Scientist: The target is large ribosomal subunit protein uL22, from the Terrabacteria group: MEAKAVTKYIGISATKMRYVVELVKDKKVEDAVNLLSLTPKYAAVYVKKAIQSAAANASNNLKIKEDDLFISKIYVTQGPTQKRFRPRARGRADRERKRSSHLFVWVSDGKTEEVKKIGSKSKS

The starting antibody Fv is: VH: EVQLQQSGPELVKPGASVKMSCKASGYDFKYGWMHWVKQKPGQGLEWIGFIVPQLKIIKYNEKFKGKATLTSDKSSSTAYMELSSLTSKDSAVYYCARFPNPLDPQSYWGQGTTLTVSS VL: DVLMTQTPLSLPVSLGDQASISCRSSQSLDDDDDEILLEWYLQKPGQSPKLLIYKVSNRASGVPDRFSGSGSGTDFTLKISRVEAEDLGVYYCFQELFFPYTFGGGTKLEIK

Structure prediction before any mutation:
């Protein structure tokens, strides 16, 4: 059984987010959260929060213990890019691009749905 | 307090292997990033790689793939680095180190292990 | 690999002088986020490296106020406002953003 969390419009580029995402793919939720707390990348804050949100959804909605969860799917897509002006000393560029990303996380207990339940898909 | 205690100096012959250790205390070893750094005499510092014990995450500088092998033992809070097929170019001081992280913005280095490869 | 170029390679000073050490990266470390993982280390003879500055400008615990770091993009600077004898040794910059992590070649601060 799976639960997910989606976080859109994160003010970090998809490339930077993917560096952190690759550390935690297919790992237990407990291990991932502990690693990300020690990861010196700003993106780790967002990835950790999203994993914890997915785990809370699994716990609250599906009654799955957090100890039984692993990250079954996680990926990042590009969000909108904004052009901004910031005052900078020494005449550095007054135009900047602010990239964003969207983060998608699924957690699972590794158990498949039973396929032998009758009537689960058949309705009037 | 974080402490990193490295194994003593090694004198070895070319073609041999050596395995040096770094015993850690004062932090949660199994989730900590443990880095290794090489310094040849009178030269600068070169990052070798890191290991995260619990997740078995290991990353190598490409220059050291095939030369260095990083392992760990969680029960003894000890990280290991094995260097294989030794040549005189491997003679150096090797450090284990922790770099700044969100929970502790300090850096901690072992005392270094001196490796001498001579015929 | 990100090449970290330090200048000068050797910096002879008199005690009490101001010192300035430059570190230039072969690509920008400032990729539109506020977090630049650039550090400065001092290695005194016979000792392990010791952290002075993390995240460009933050002094590590116990580091005197005479040390300051600055920079962005590809250009970073460590300044020592009044050099003391305990400041002598080799200074390294270090980037922890792109694999492989790389140190600068070092700057030896020494007495004239």
């Amino acid at each position: 059984m799976e639960a997910k969390a989606v976080t859109k419009y994160i003010g970090i580029s998809a490339t930077k987010m993917r560096y952190v995402v690759e550390l935690v793919k297919d790992k237990k939720v407990e291990d991932a959260v502990n690693l990300l707390s020690l990861t010196p990348k700003y993106a780790a804050v967002y990835v950790k929060k999203a994993i914890q949100s997915a785990a809370a959804n699994a716990s609250n909605n599906l009654k799955i213990k957090e100890d039984d969860l692993f990250i079954s799917k996680i990926y990042v897509t590009q969000g909108p890019t904004q052009k901004r002006f910031r005052p900078r000393a020494r005449g550095r560029a007054d135009r900047e691009r602010k990239r964003s990303s969207h983060l998608f996380v699924w957690v699972s207990d590794g158990k498949t749905e039973e396929v032998k339940k009758i009537g689960s898909k058949s309705k009037s | 307090e974080v402490q990193l205690q490295q194994s003593g100096p090694e004198l070895v012959k070319p073609g041999a292997s050596v395995k040096m250790s770094c015993k850690a205390s004062g932090y949660d070893f199994k989730y900590g990033w443990m880095h290794w750094v090489k310094q040849k005499p009178g030269q600068g510092l070169e990052w070798i790689g890191f290991i995260v014990p619990q997740l078995k995450i290991i990353k190598y500088n490409e220059k050291f793939k095939g030369k260095a092998t990083l392992t760990s033992d969680k029960s003894s809070s000890t990280a290991y680095m094995e260097l294989s097929s030794l040549t005189s170019k491997d003679s150096a001081v090797y450090y284990c180190a922790r770099f700044p992280n969100p929970l502790d913005p300090q850096s901690y280095w072992g005392q270094g292990t001196t490796l001498t490869v001579s015929s | 690999d990100v090449l970290m170029t330090q200048t000068p390679l050797s910096l002879p000073v008199s005690l009490g002088d101001q010192a300035s050490i430059s570190c230039r990266s072969s690509q920008s470390l400032d990729d539109d986020d506020d977090e630049i993982l650039l550090e400065w280390y001092l290695q005194k003879p016979g000792q392990s490296p010791k952290l002075l500055i993390y995240k460009v400008s933050n002094r590590a615990s116990g580091v005197p106020d005479r040390f300051s770091g600055s920079g962005s993009g590809t250009d970073f600077t460590l300044k020592i406002s009044r050099v003391e004898a305990e400041d002598l040794g080799v200074y390294y910059c270090f980037q922890e953003l792109f694999f492989p992590y790389t140190f600068g070649g070092g700057t030896k601060l020494e007495i004239k």

Every structure and outcome here is a computational prediction, and none comes from an assay.

Numbering each chain sequentially, what happens with heavy-chain G32→K and L103→F plus light-chain D32→K?

Colleague: Predicted affinity decreases sharply, and no reliable pose emerges. Both heavy-chain sites lay by target L38, while light-chain D32 formed a salt bridge with target R99. Lysine could repel that arginine, but no single mutation can be blamed.

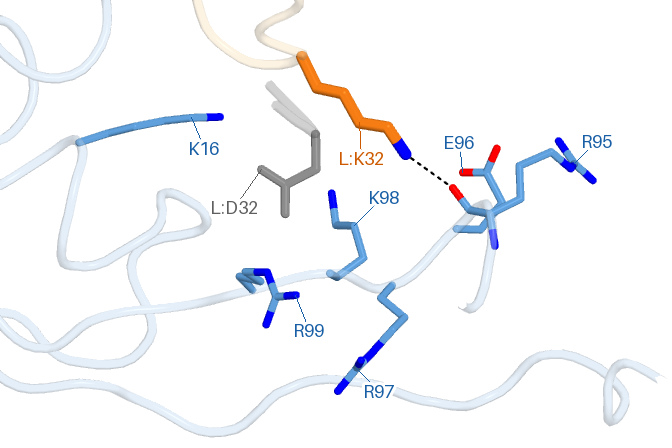
Light-chain D32→K near target K98 and R99, with the old side chain gray, the new one orange and target residues blue. In every panel, a dashed line is a polar contact in that particular model; the text counts only contacts that most of the models share.

Scientist: What about heavy-chain L55→H and L103→I?

Colleague: They are predicted to weaken binding greatly. L55, in CDR-H2, rested against target K27, D31 and L35, and L103 against target L38. Both hydrophobic contacts change, but the pose is too uncertain to show what replaces them.

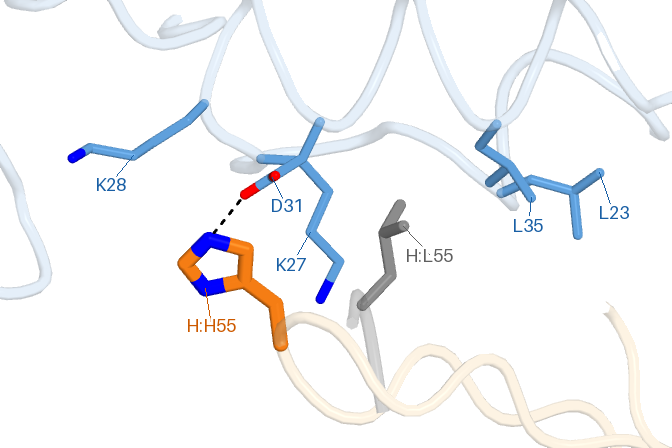
Heavy-chain L55→H beside target K27, D31 and L35.

Scientist: And heavy-chain L55→F with P100→R?

Colleague: That candidate is computed to be unfavorable. Phenylalanine keeps leucine's neighbors but loses the backbone hydrogen bond to target K27, while arginine, like proline, only grazes target P40. Despite new contacts elsewhere, heavy-chain W33 and V52 leave target L35, perhaps displaced by the larger ring.

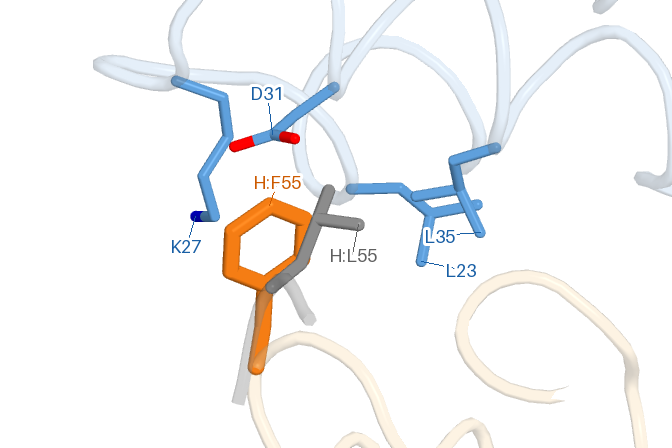
Heavy-chain L55→F with target L23, K27, D31 and L35.

Scientist: Suppose heavy-chain L55→H comes with light-chain D32→W and L97→I?

Colleague: It is predicted to bind far more weakly. Histidine exchanges the hydrogen bond to target K27 for one to target D31's backbone. Tryptophan trades the salt bridge with target R99 for packing on K98, and isoleucine gains a backbone hydrogen bond to target K41. Leucine may fit heavy-chain 55 better, though it never changes alone.

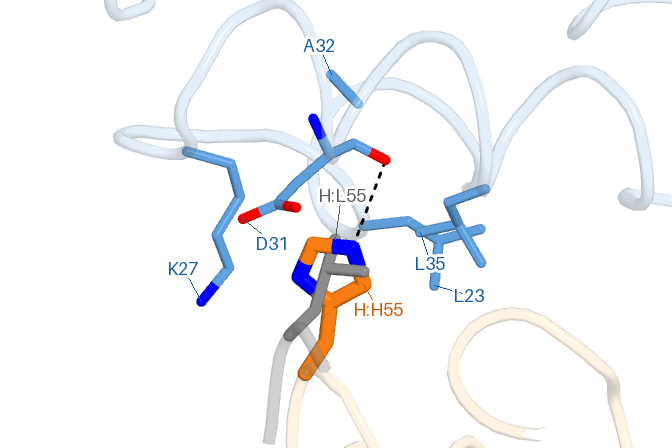
Heavy-chain L55→H among target K27, D31, A32 and L35.

Scientist: How do heavy-chain W33→Y and Q54→E fare?

Colleague: Predicted affinity increases, and this becomes the working design. In CDR-H1, tyrosine preserves tryptophan's packing against target L23, L35 and T39 and adds a hydrogen bond to T39. Heavy-chain Y31 also gains one to target N34. Glutamate replaces a hydrogen bond to target D31 with a like-charge approach, so tyrosine is the likelier contributor, though the pair isn't separated.

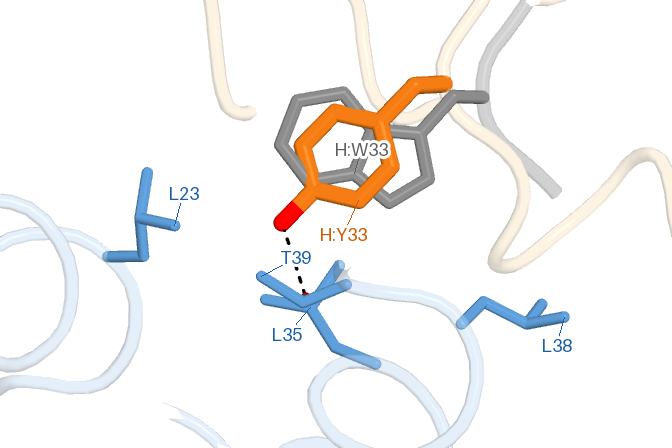
Heavy-chain W33→Y against target L23, L35 and T39.

Scientist: What of heavy-chain Y31→L and L103→P with light-chain D31→S?

Colleague: They are predicted to impair binding severely, leaving no dependable pose. Leucine cannot make tyrosine's hydrogen bonds to target D31 and N34, and serine lacks the charge that paired with target K16 and R99. Proline might also distort CDR-H3 beside target L38.

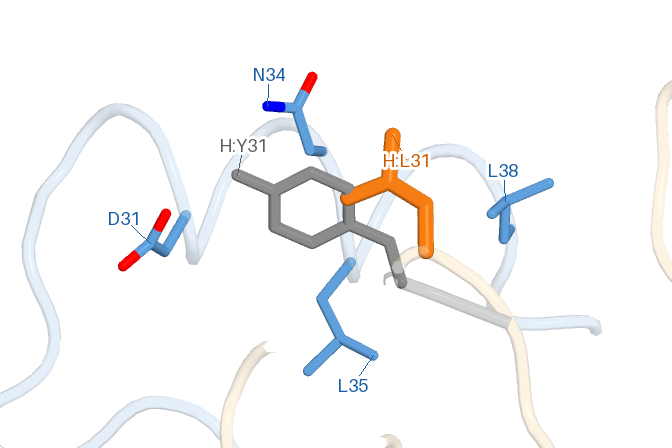
Heavy-chain Y31→L, overlaid on the earlier design's pose, near target D31 and N34.

Scientist: Then heavy-chain Y31→S with light-chain F99→L?

Colleague: This candidate is predicted to bind more weakly. Serine loses the packing and hydrogen bonds at target D31 and N34, merely brushing L35 and L38. Leucine still contacts target Y19 and adds a backbone hydrogen bond there. Serine's hydroxyl probably lacks the reach of tyrosine's.

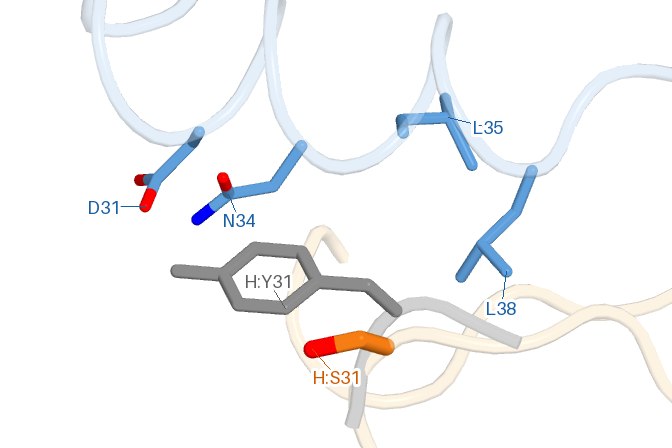
Heavy-chain Y31→S near target D31, N34, L35 and L38.

Scientist: And heavy-chain Y31→W with F50→L?

Colleague: The pair is computed to be unfavorable. Tryptophan covers target D31, N34 and L35 without either hydrogen bond, and leucine loses phenylalanine's contact with target L23. Heavy-chain L55's bond to target K27 also goes. All three replacements suggest that heavy-chain 31 benefits from a ring carrying a hydroxyl.

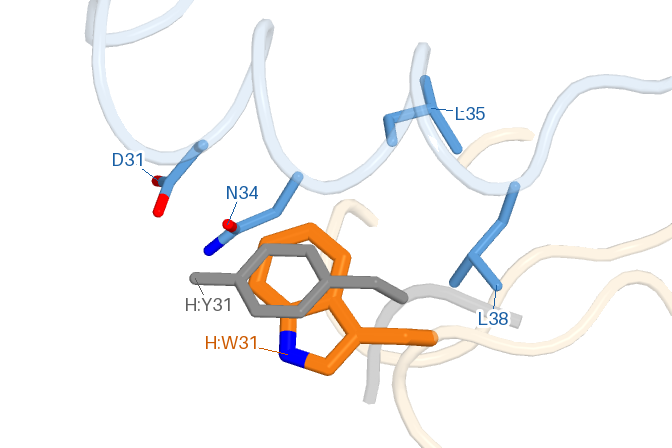
Heavy-chain Y31→W beside target D31, N34 and L35.

Scientist: What follows from heavy-chain V52→L with light-chain D33→S and F98→G?

Colleague: Predicted affinity decreases steeply. Leucine keeps valine's contact with target L35. Serine settles against target Y42, giving up a salt bridge to R84 and a backbone hydrogen bond to G11, while glycine abandons target K16. Light-chain D31 loses its bridge to target R99 too, so the damage may be cumulative.

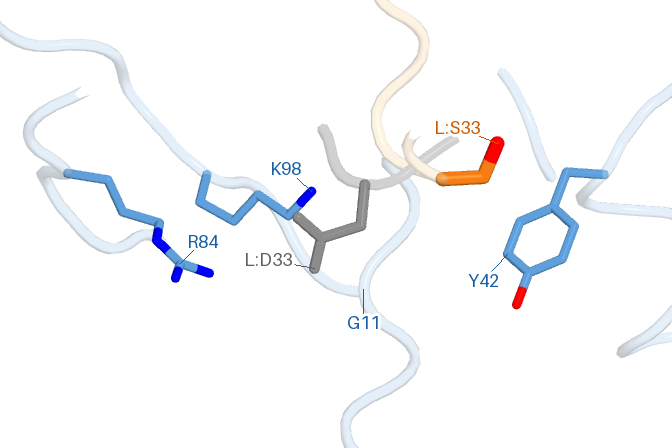
Light-chain D33→S with target G11, Y42 and R84.

Scientist: How about heavy-chain G32→Y and light-chain F98→D?

Colleague: They are predicted to strengthen binding, and both enter the working design. Tyrosine packs against target L38, which glycine hardly reached, plausibly burying more hydrophobic surface. Aspartate only skims target K16 and Y19, though its charge may suit the lysine that phenylalanine leaned on. The gain comes despite lost light-chain bridges to target R84 and R99.

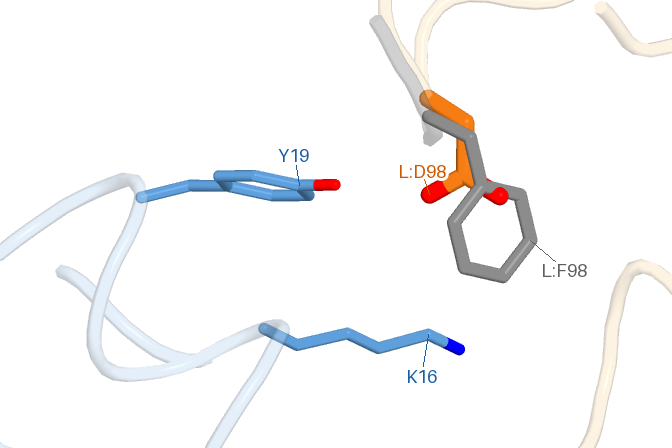
Light-chain F98→D near target K16 and Y19.

Scientist: What do heavy-chain Y32→F and V52→P do?

Colleague: They are computed to be strongly unfavorable, with no trustworthy pose. The original residues touched target L38 and L35, respectively. Phenylalanine removes only a hydroxyl, whereas proline constrains the backbone and may reshape CDR-H2, but that is inference.

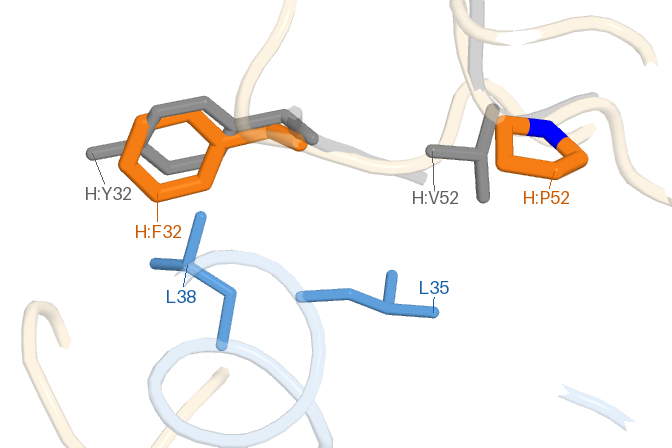
Heavy-chain V52→P and Y32→F, overlaid on the earlier design's pose, by target L35 and L38.

Scientist: And heavy-chain L103→K with light-chain E35→D?

Colleague: Predicted affinity is essentially unchanged, so the working design stays. Lysine packs against target L38 as leucine did, presumably using its hydrocarbon stem. The shorter aspartate loses target Y42 at no evident net cost.

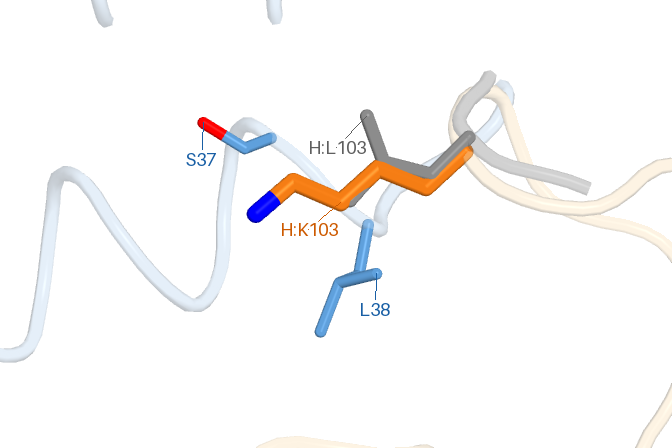
Heavy-chain L103→K beside target S37 and L38.

Scientist: What if heavy-chain L103→K accompanies heavy-chain D28→N and light-chain I36→L?

Colleague: Predicted binding stays about level, and nothing is carried forward. Lysine again meets target L38, while the other two sites make no lasting contact before or after. Heavy-chain Y31 loses its hydrogen bond to target N34, apparently tolerably.

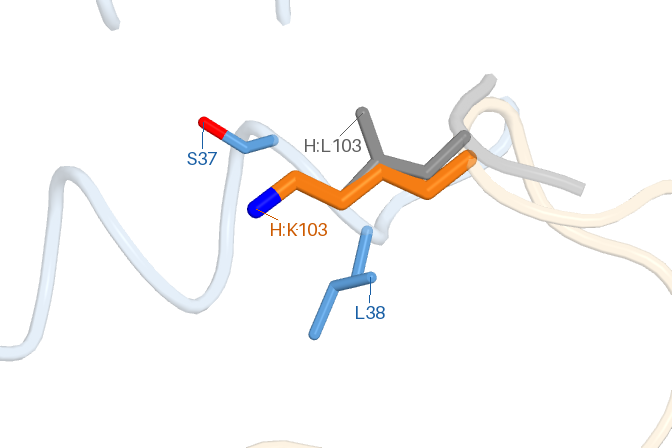
Heavy-chain L103→K near target S37 and L38.

Scientist: And heavy-chain L103→K with light-chain I36→L and P100→L?

Colleague: This combination is predicted to improve binding and becomes the working design. Lysine retains target L38, and neither new leucine holds a target contact. Light-chain D33, however, gains packing on target I12 and a hydrogen bond to S13's backbone, and light-chain D34 reaches target K41, although two hydrogen bonds elsewhere disappear. Comparison with the previous candidate points to P100→L, perhaps through loop rearrangement, but heavy-chain 28 also differs.

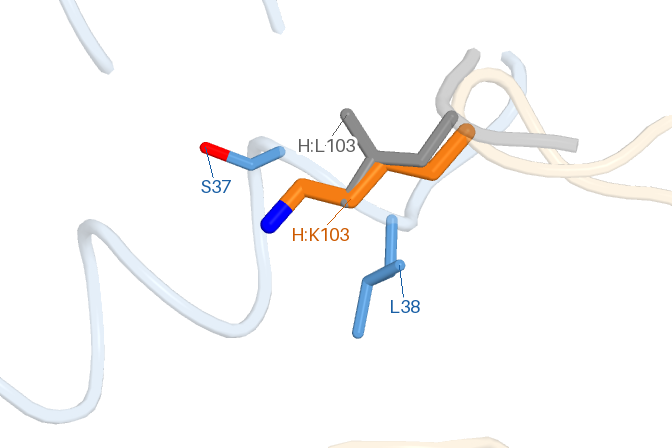
Heavy-chain L103→K with target S37 and L38.

Scientist: What about heavy-chain E54→D and light-chain F99→K?

Colleague: Predicted affinity decreases. Aspartate withdraws from target D31, which should ease repulsion. But phenylalanine, in CDR-L3, nestled among target Y19, V20, L23, T39 and K41, and lysine scarcely reaches Y19. Light-chain E96 also loses its backbone hydrogen bond to target K41. A charge probably suits this largely hydrophobic patch poorly.

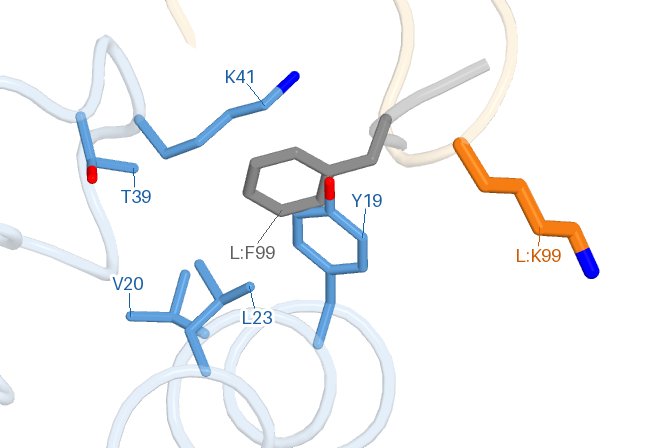
Light-chain F99→K with target Y19, V20, L23, T39 and K41.

Scientist: And light-chain D33→N with E35→N?

Colleague: Predicted binding hardly changes, so neither is kept. N33 moves to target Y42, surrendering contacts with I12, S13 and K16 and a salt bridge to K98, while N35 loses Y42. The contacts don't explain why this costs so little.

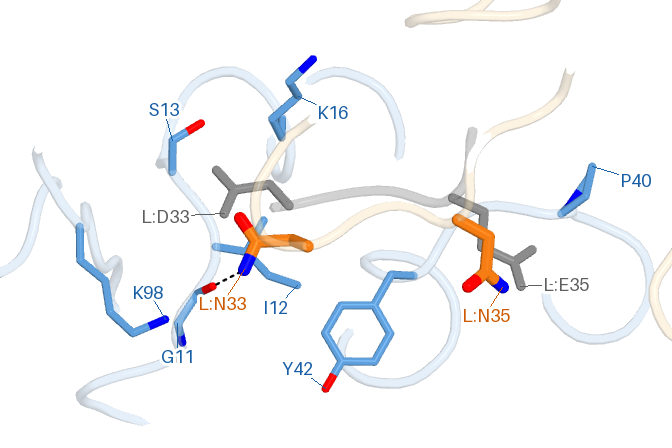
Light-chain D33→N and E35→N near target I12, S13, K16, Y42 and K98.

Scientist: Which design comes out best overall?

Colleague: The working design with heavy-chain G32→Y, W33→Y, Q54→E and L103→K and light-chain I36→L, F98→D and P100→L. It is predicted to bind far more tightly than the start, with a confidently modelled interface.

Its sequence is: VH: EVQLQQSGPELVKPGASVKMSCKASGYDFKYYYMHWVKQKPGQGLEWIGFIVPELKIIKYNEKFKGKATLTSDKSSSTAYMELSSLTSKDSAVYYCARFPNPKDPQSYWGQGTTLTVSS VL: DVLMTQTPLSLPVSLGDQASISCRSSQSLDDDDDELLLEWYLQKPGQSPKLLIYKVSNRASGVPDRFSGSGSGTDFTLKISRVEAEDLGVYYCFQELDFLYTFGGGTKLEIK

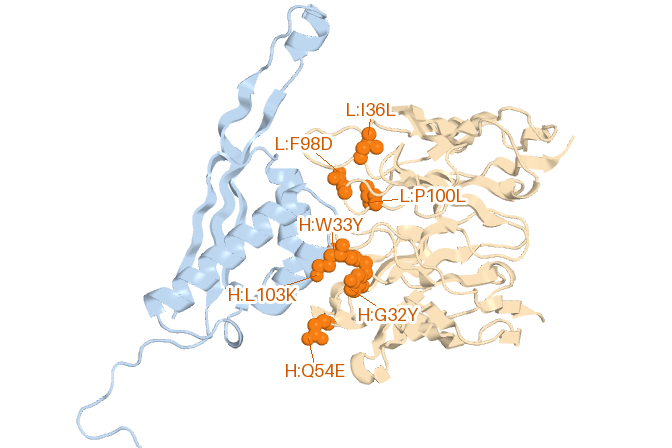
The final complex, with the target pale blue, the binder pale orange and side chains that differ from the start as orange spheres.

Scientist: So what does this target want from a binder?

Colleague: The predictions favor heavy-chain tyrosines at 31, 32 and 33, covering target D31, N34, L35, L38 and T39, with hydrogen bonds from 31 and 33. They favor compact hydrophobic residues, heavy-chain V52 and L55, against target L35, while heavy-chain 103 accepts leucine or lysine beside target L38.

Light-chain F99 supplies a ring for the patch around target Y19, V20 and L23. Light-chain aspartates at 31, 34 and 98 pair with target K16 and K41 in the final model, although the charges at light-chain 33 and 35 appear dispensable.

Most mutations come in groups, so the cautions are tentative: avoid replacing heavy-chain Y31 or L55, introducing proline at heavy-chain 52 or 103, removing the acid at light-chain 32, or placing a charge at light-chain 99.